Our target is a putative nucleotidyltransferase from cyanobacteria (Cyanophyceae), possibly just one domain of the full protein.

Here is its sequence: MIQSISSAQLASYRAHGQKREQERREYQLLRQQKGWFVARQSAQILKQEFRAKRVKLFGSMLYLKRIHRESDLDIAVEGLIDCQYFQAVTRLLDLSDLSVDLVQVEHINTKLLTIINQEGVDL

The binder is a nanobody of 120 residues, and it starts out as: QVKLQQSGGGLVQPGGSLRLSCAASESIFDFYFMGWYRQAPGNQRELVATIDPFGNPNYADSVKGRFTISRDNAKNTVYLQMNNLEPGDTAVYYCNLTVFITPNTPIQYWGQGTQVTVSS

Here is the predicted structure of the unmutated complex.
């Protein structure tokens, strides 16, 4: 008959849950910090090798609680010419295993551009 | 070797305030993250707050609205302002500095720990 949980069993369940929650938050933090590091490297490449004028990080990497294992690195670029887009994406994907969403600000709708300008962080 | 020197802390009554400081001995990195963790006896260490190189903070839900993290890059120092303290905030607080050498190679430095005790 299993009808009650002892005080010791309850304490063990709570300790286990706290450990899993801490591990999840440590994962989110390290992934976000990795994202920032790679974003900075990406901006250096875009400016130096592709002569971009301005690069911003936006999207879920800015918000710790939104980070999950499938979160993309969302990068907005100004001044990347169209014929170099595919080459630029390929170069950025070589930096890490993060998925990269590279957005040319010249080709997006006004709503997304406004979000990037208001919330994005210059790199 | 970077060393993190913590100061502040102590004993305070519920509702009181404390300010923690953590200074890096030198800044050999131009892009790094700082934060605060805490550990009470019998509990797992938990994240309290972090701040990125651009000054953007993140907070654990349990401290949001009561704690404020900030950094002074010229002094290589991070601060934690703790207001409206509760007995549940009693813990040893640890400062952290994290830097990446490669995307998969984080290096972390930890402060010595500062006791914060909230009791009536």
């Amino acid at each position: 008959m299993i009808q009650s949980i002892s005080s010791a069993q309850l304490a063990s369940y709570r300790a286990h849950g706290q450990k899993r929650e801490q591990e999840r938050r440590e994962y989110q933090l390290l992934r976000q910090q990795k994202g920032w590091f790679v974003a900075r490297q990406s901006a250096q490449i875009l400016k130096q090798e592709f002569r971009a004028k301005r690069v911003k990080l936006f999207g879920s990497m800015l918000y710790l609680k939104r980070i999950h294992r499938e979160s993309d690195l969302d990068i907005a670029v100004e001044g990347l010419i169209d014929c170099q887009y595919f080459q630029a994406v390929t170069r950025l994907l070589d930096l890490s295993d993060l998925s990269v969403d590279l957005v040319q600000v010249e080709h997006i709708n006004t709503k997304l551009l406004t979000i990037i300008n208001q919330e994005g962080v210059d790199l | 070797q970077v060393k993190l020197q913590q100061s502040g802390g102590g004993l305070v009554q519920p509702g009181g305030s404390l300010r923690l400081s953590c200074a890096a001995s030198e800044s050999i990195f131009d892009f790094y993250f700082m934060g605060w963790y805490r550990q009470a006896p019998g509990n797992q260490r938990e994240l309290v707050a972090t701040i990125d190189p651009f000054g953007n903070p993140n907070y654990a839900d349990s401290v949001k609205g009561r704690f404020t993290i900030s950094r002074d890059n010229a002094k290589n120092t991070v601060y934690l302002q703790m207001n409206n303290l509760e007995p549940g905030d009693t813990a040893v607080y640890y400062c952290n500095l994290t830097v990446f050498i490669t995307p998969n190679t984080p290096i972390q430095y930890w402060g010595q720990g500062t006791q914060v005790t909230v009791s009536s």

The site is mostly helical. It runs from target K19 to Q41, mixing charged and polar side chains with the greasy L29, L30, W36 and F37, and takes in L64, K65, L95, S96 and the C-terminus. We number both chains sequentially, with no antibody scheme. Every structure and every verdict on binding here is computed, and none has been measured.

Each trial mutates the current lead, which at first is the starting nanobody.

We begin with F31E + F100V, and predicted affinity is much lower. In the lead, F31 of CDR1 rests against target W36 and R40, while F100 of CDR3 covers target Q33, K34 and F37. The variant has no reliable pose. Losing two aromatic rings plausibly costs a lot of buried surface, but we cannot divide the blame.

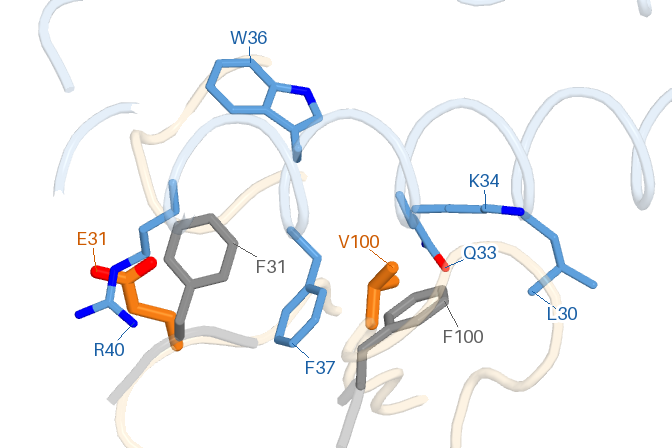
F31E + F100V is laid onto the earlier pose near target W36, F37 and R40, with old side chains gray, new ones orange and target residues blue. Dashes in these pictures mark polar contacts in a single prediction; some don't hold up in repeat predictions, and the text doesn't count them.

Trial 2, Y59H in CDR2, is predicted to be neutral. The tyrosine only grazes target K65 and the histidine makes no lasting contact, so little seems to be at stake. The lead stays.

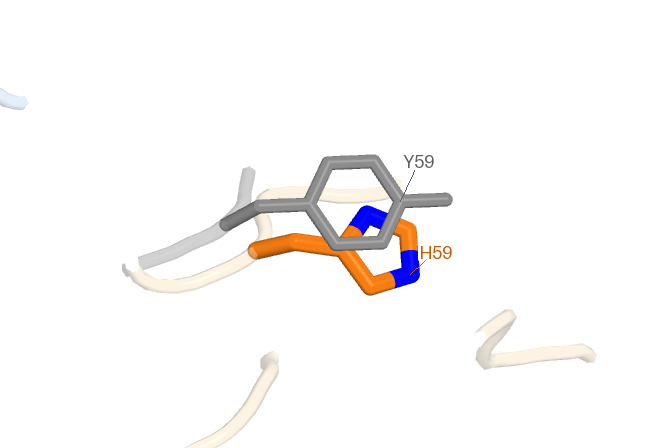
Y59H is shown with no target residue close enough to draw.

With F33N, we expect a much weaker binder. This CDR1 phenylalanine lies against target Q33 and W36, and with asparagine the complex cannot be placed confidently. A small amide is probably a poor substitute for a ring beside tryptophan.

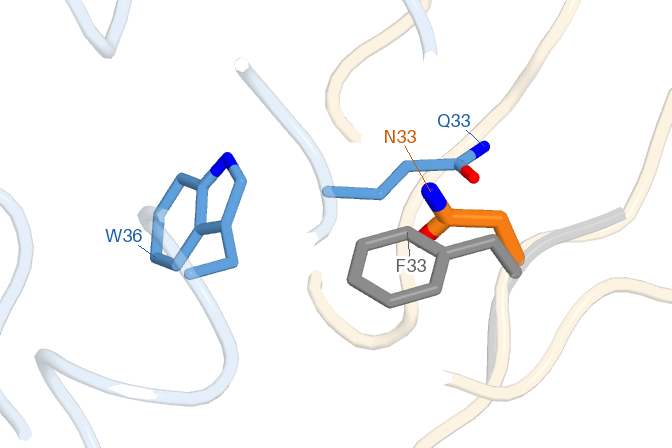
F33N is laid onto the earlier pose beside target Q33 and W36.

Trial 4 is T102L, which is predicted to be strongly deleterious. This CDR3 threonine merely brushes target F37, yet leucine leaves no dependable pose. So light a contact does not explain the loss.

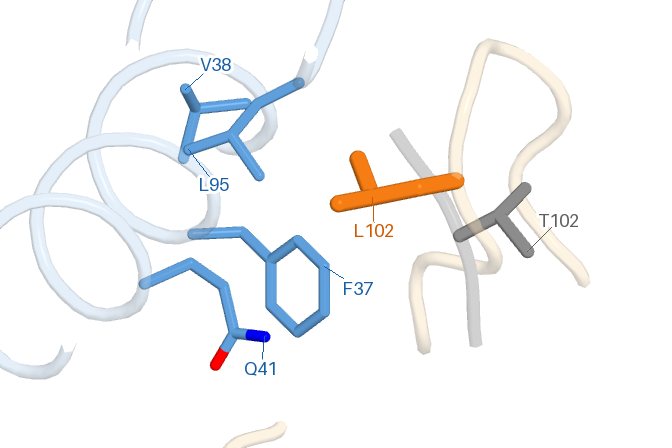
T102L is shown with target F37, V38, Q41 and L95.

Next comes F31P, and predicted affinity is lower. Proline still reaches target W36 and R40, and binder L47 picks up target R25. However, binder D30 loses its salt bridge to target R40, and binder P103 lets go of target K34. Proline restricts the backbone, which may disturb the neighboring aspartate.

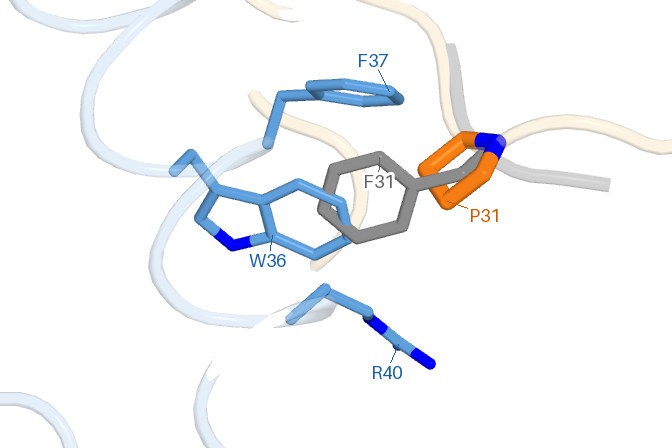
F31P is shown with target W36, F37 and R40.

For F33Y, predicted affinity is much lower. We add just a hydroxyl to the ring that meets target Q33 and W36, and no convincing pose emerges. In this background, the extra polar group may be hard to accommodate.

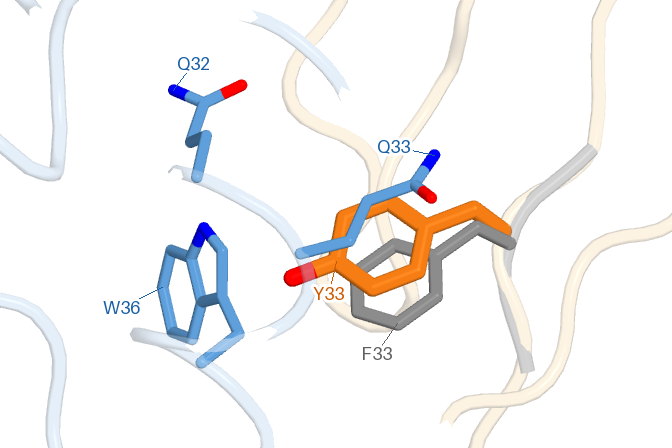
F33Y is laid onto the earlier pose near target Q32, Q33 and W36.

Trial 7, P106V in CDR3, is predicted to be deleterious. The proline lightly touches target L30, whereas the valine meets target R40, with the nanobody docked differently. That new contact reflects a changed pose, so it says little about the original one.

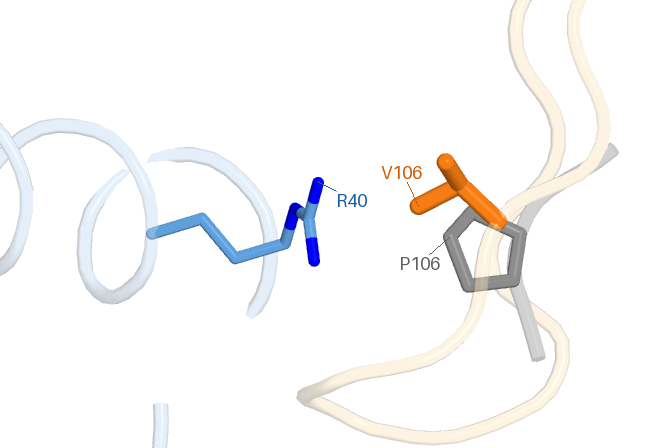
P106V is shown by target R40, with the old binder laid onto the new pose.

T50L + F100Y is expected to give a much weaker binder. T50 of CDR2 sits against target L29, and F100 against target Q33, K34 and F37. Both side chains grow, and no trustworthy pose remains. Crowding is a reasonable guess, though either mutation could be responsible.

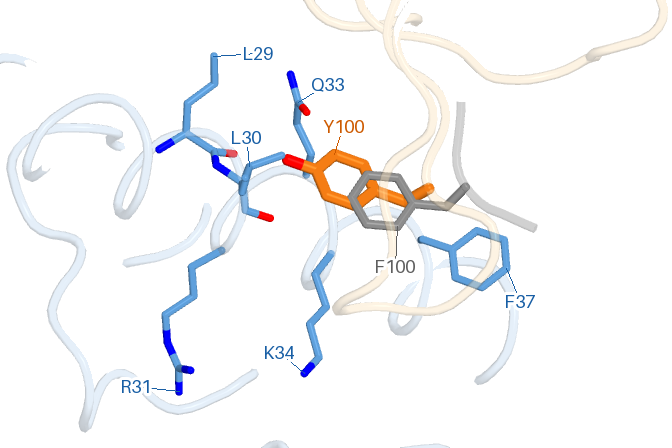
F100Y is laid onto the earlier pose among target residues including L30, Q33, K34 and F37.

Trial 9 is P106Y, and predicted affinity is higher. Where proline only skimmed target L30, tyrosine packs against it. A broad ring probably covers that leucine in a way neither proline nor valine manages. This variant becomes the current lead.

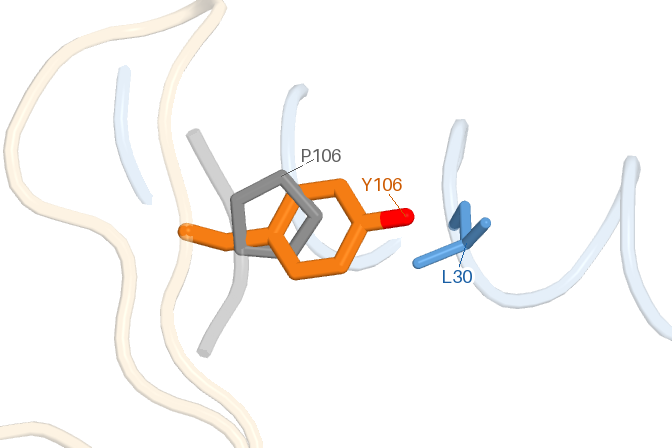
P106Y is shown beside target L30.

From there, Y106L is predicted to be strongly deleterious. We give up the ring on target L30, and the pose becomes uncertain. Leucine is hydrophobic too, so the shape or reach of tyrosine seems to matter. We keep Y106.

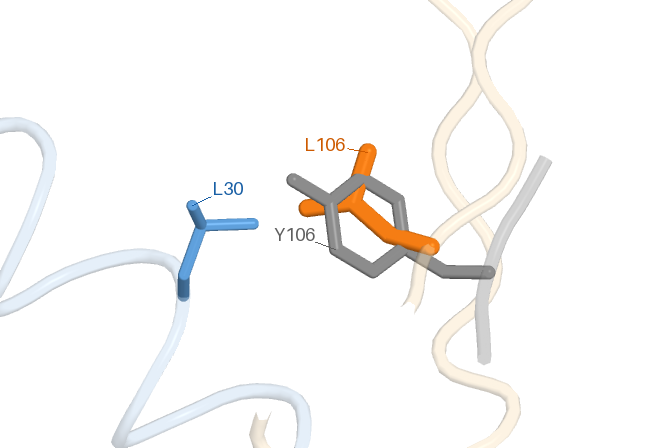
Y106L is laid onto the earlier pose beside target L30.

Trial 11, F33Y + P103V, leaves predicted affinity about the same. Binder Y33 keeps target Q33, exchanges W36 for L29 and hydrogen-bonds to Q32. In CDR3, V103 retains the proline's contacts with target F37, V38 and S96, and adds K34. Elsewhere binder F100 gains target L30, while binder Q44 loses target K19 and binder N104 loses its hydrogen bond to target K34.

Remember that F33Y alone was predicted to be very harmful. Its effect apparently depends on context, but both Y106 and V103 are new since then, so we cannot say which matters. Neither mutation from this trial is kept.

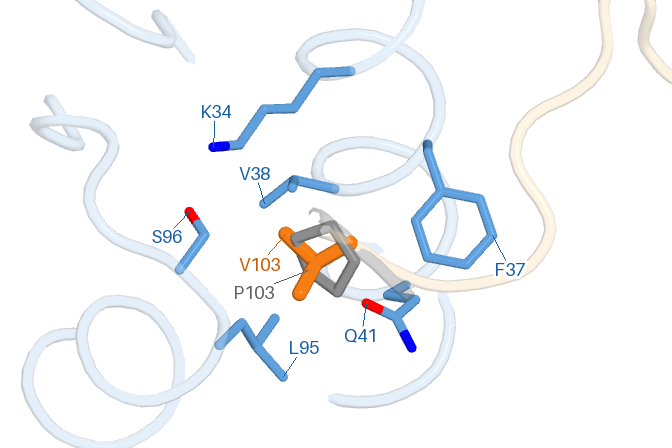
P103V is shown with target residues including K34, F37, V38 and S96.

With N58D in CDR2, we expect a stronger binder. Aspartate stays against target L64 as asparagine did, and adds a salt bridge to target K65, which binder D61 gives up. Binder F33 also gains target Q32, and framework residues Y37 and Q44 gain target E26 and Q22. Position 58 may be the better place from which to pair with that lysine. N58D joins P106Y in the current lead.

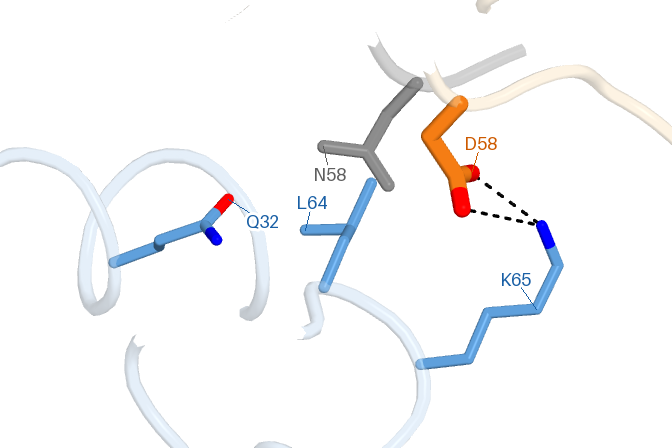
N58D is shown with target Q32, L64 and K65.

Trial 13 is F33I, and predicted affinity is lower. Phenylalanine spans target Q32, Q33 and W36, while isoleucine ends up on target K34 and F37 in a different pose. Taken with the other variants here, this suggests that a flat ring helps hold the nanobody in position.

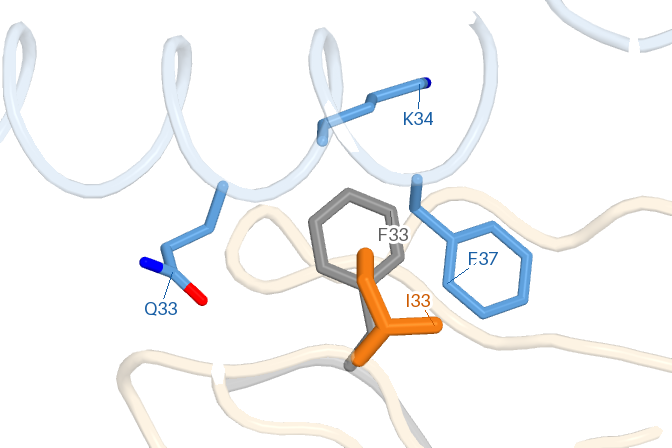
F33I is shown with target Q33, K34 and F37, with the old binder laid onto the new pose.

F54Y is predicted to be strongly deleterious. This CDR2 ring leaves target W36 and V121 and lands on target L30 as the pose shifts. The contacts that binder F33, Y37 and Q44 gained with N58D disappear. Perhaps a hydroxyl fits poorly in that nonpolar corner.

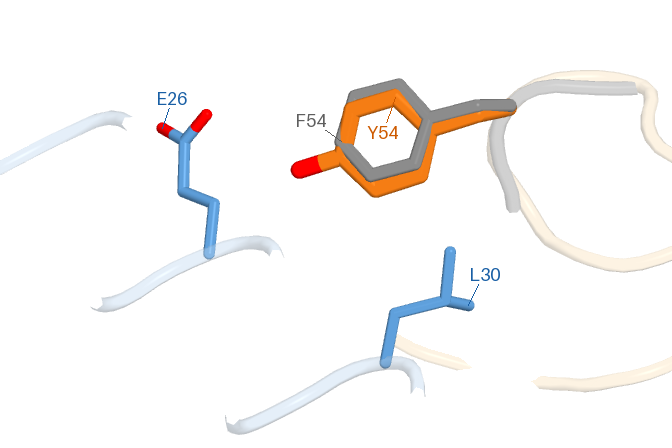
F54Y is shown with target E26 and L30, with the old binder laid onto the new pose.

Trial 15, Y32N + I101T, is predicted to be beneficial. Binder position 32 in CDR1 has no persistent target contact before or after, and position 101 in CDR3 just grazes target F37 either way. The contacts do not account for the gain, and we cannot credit either mutation alone. Both go into the current lead.

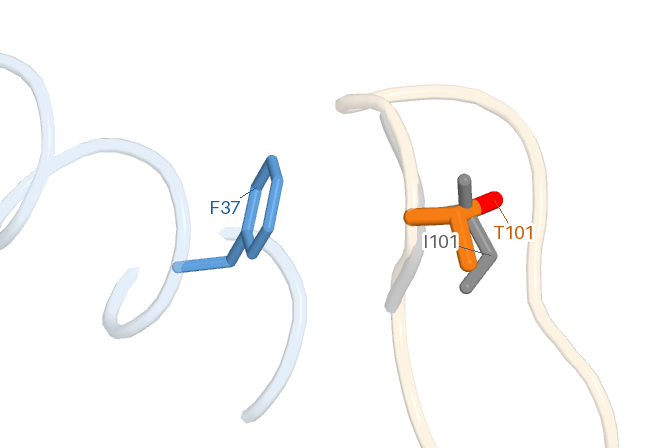
I101T is shown beside target F37.

For D58E, predicted affinity is essentially unchanged. Glutamate packs against target Y63 and L64 and hydrogen-bonds to the L64 backbone, but gives up the salt bridge to target K65, which returns to binder D61. Binder Q44 loses target Q22. These exchanges seem to cancel, and D58 stays.

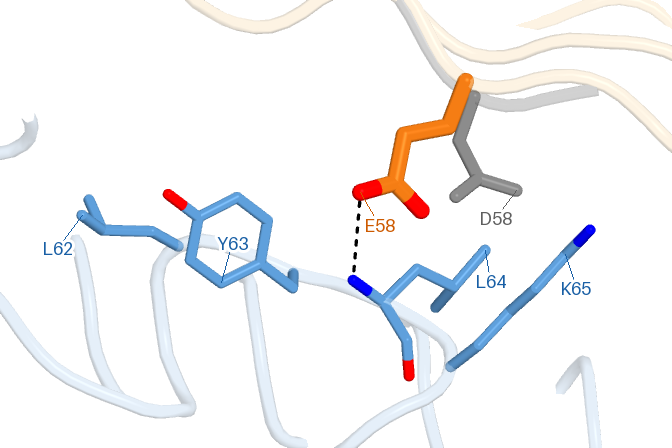
D58E is shown with target L62, Y63, L64 and K65.

P103H is predicted to be neutral. Proline sits against target F37, V38 and S96. Histidine keeps S96, drops the other two, reaches target K34 and hydrogen-bonds to the backbone of target L95. Polar contact appears to make up for lost nonpolar packing, and we retain the proline.

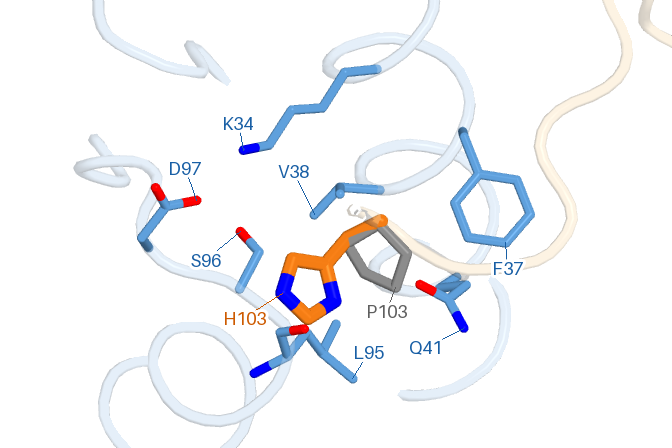
P103H is shown with target residues including K34, F37, V38, L95 and S96.

That leaves the design from trial 15 as the best overall, carrying Y32N + N58D + I101T + P106Y. Its predicted affinity is much higher than that of the starting nanobody, and its interface is modelled with confidence.

Its sequence is: QVKLQQSGGGLVQPGGSLRLSCAASESIFDFNFMGWYRQAPGNQRELVATIDPFGNPDYADSVKGRFTISRDNAKNTVYLQMNNLEPGDTAVYYCNLTVFTTPNTYIQYWGQGTQVTVSS

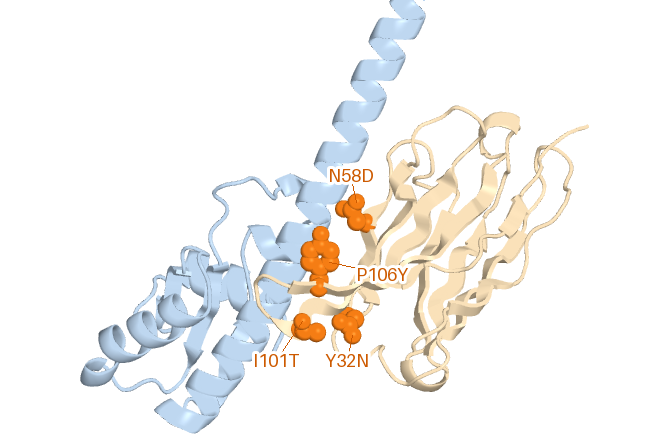
The final complex has the target in pale blue, the binder in pale orange and the side chains that differ from the start as orange spheres.

So what does this target want? The predictions favor aromatic rings along its helical face: binder F31, F33 and F54 around target W36, F100 across target L30, Q33, K34 and F37, and tyrosine at binder 106 on target L30. The case for F100 rests on its contacts, since it was only ever mutated in pairs. Binder L47 and T50 cover target L29.

Around that core, the models favor complementary charges, with binder D30 at target R40, binder R45 at target E26, and an acid at binder 58 near target L64 and K65, where aspartate and glutamate do about equally well. Binder positions 59 and 103 tolerate the changes tried, and N32 and T101 are favored as a pair.

The predictions argue against replacing the rings at binder 31, 33 or 106 with the nonaromatic side chains tried, against leucine at 102, and against the T50L + F100Y combination. Even a single added hydroxyl deserves caution: it is strongly disfavored at binder 54, and tolerated at binder 33 in only one of the two settings tried.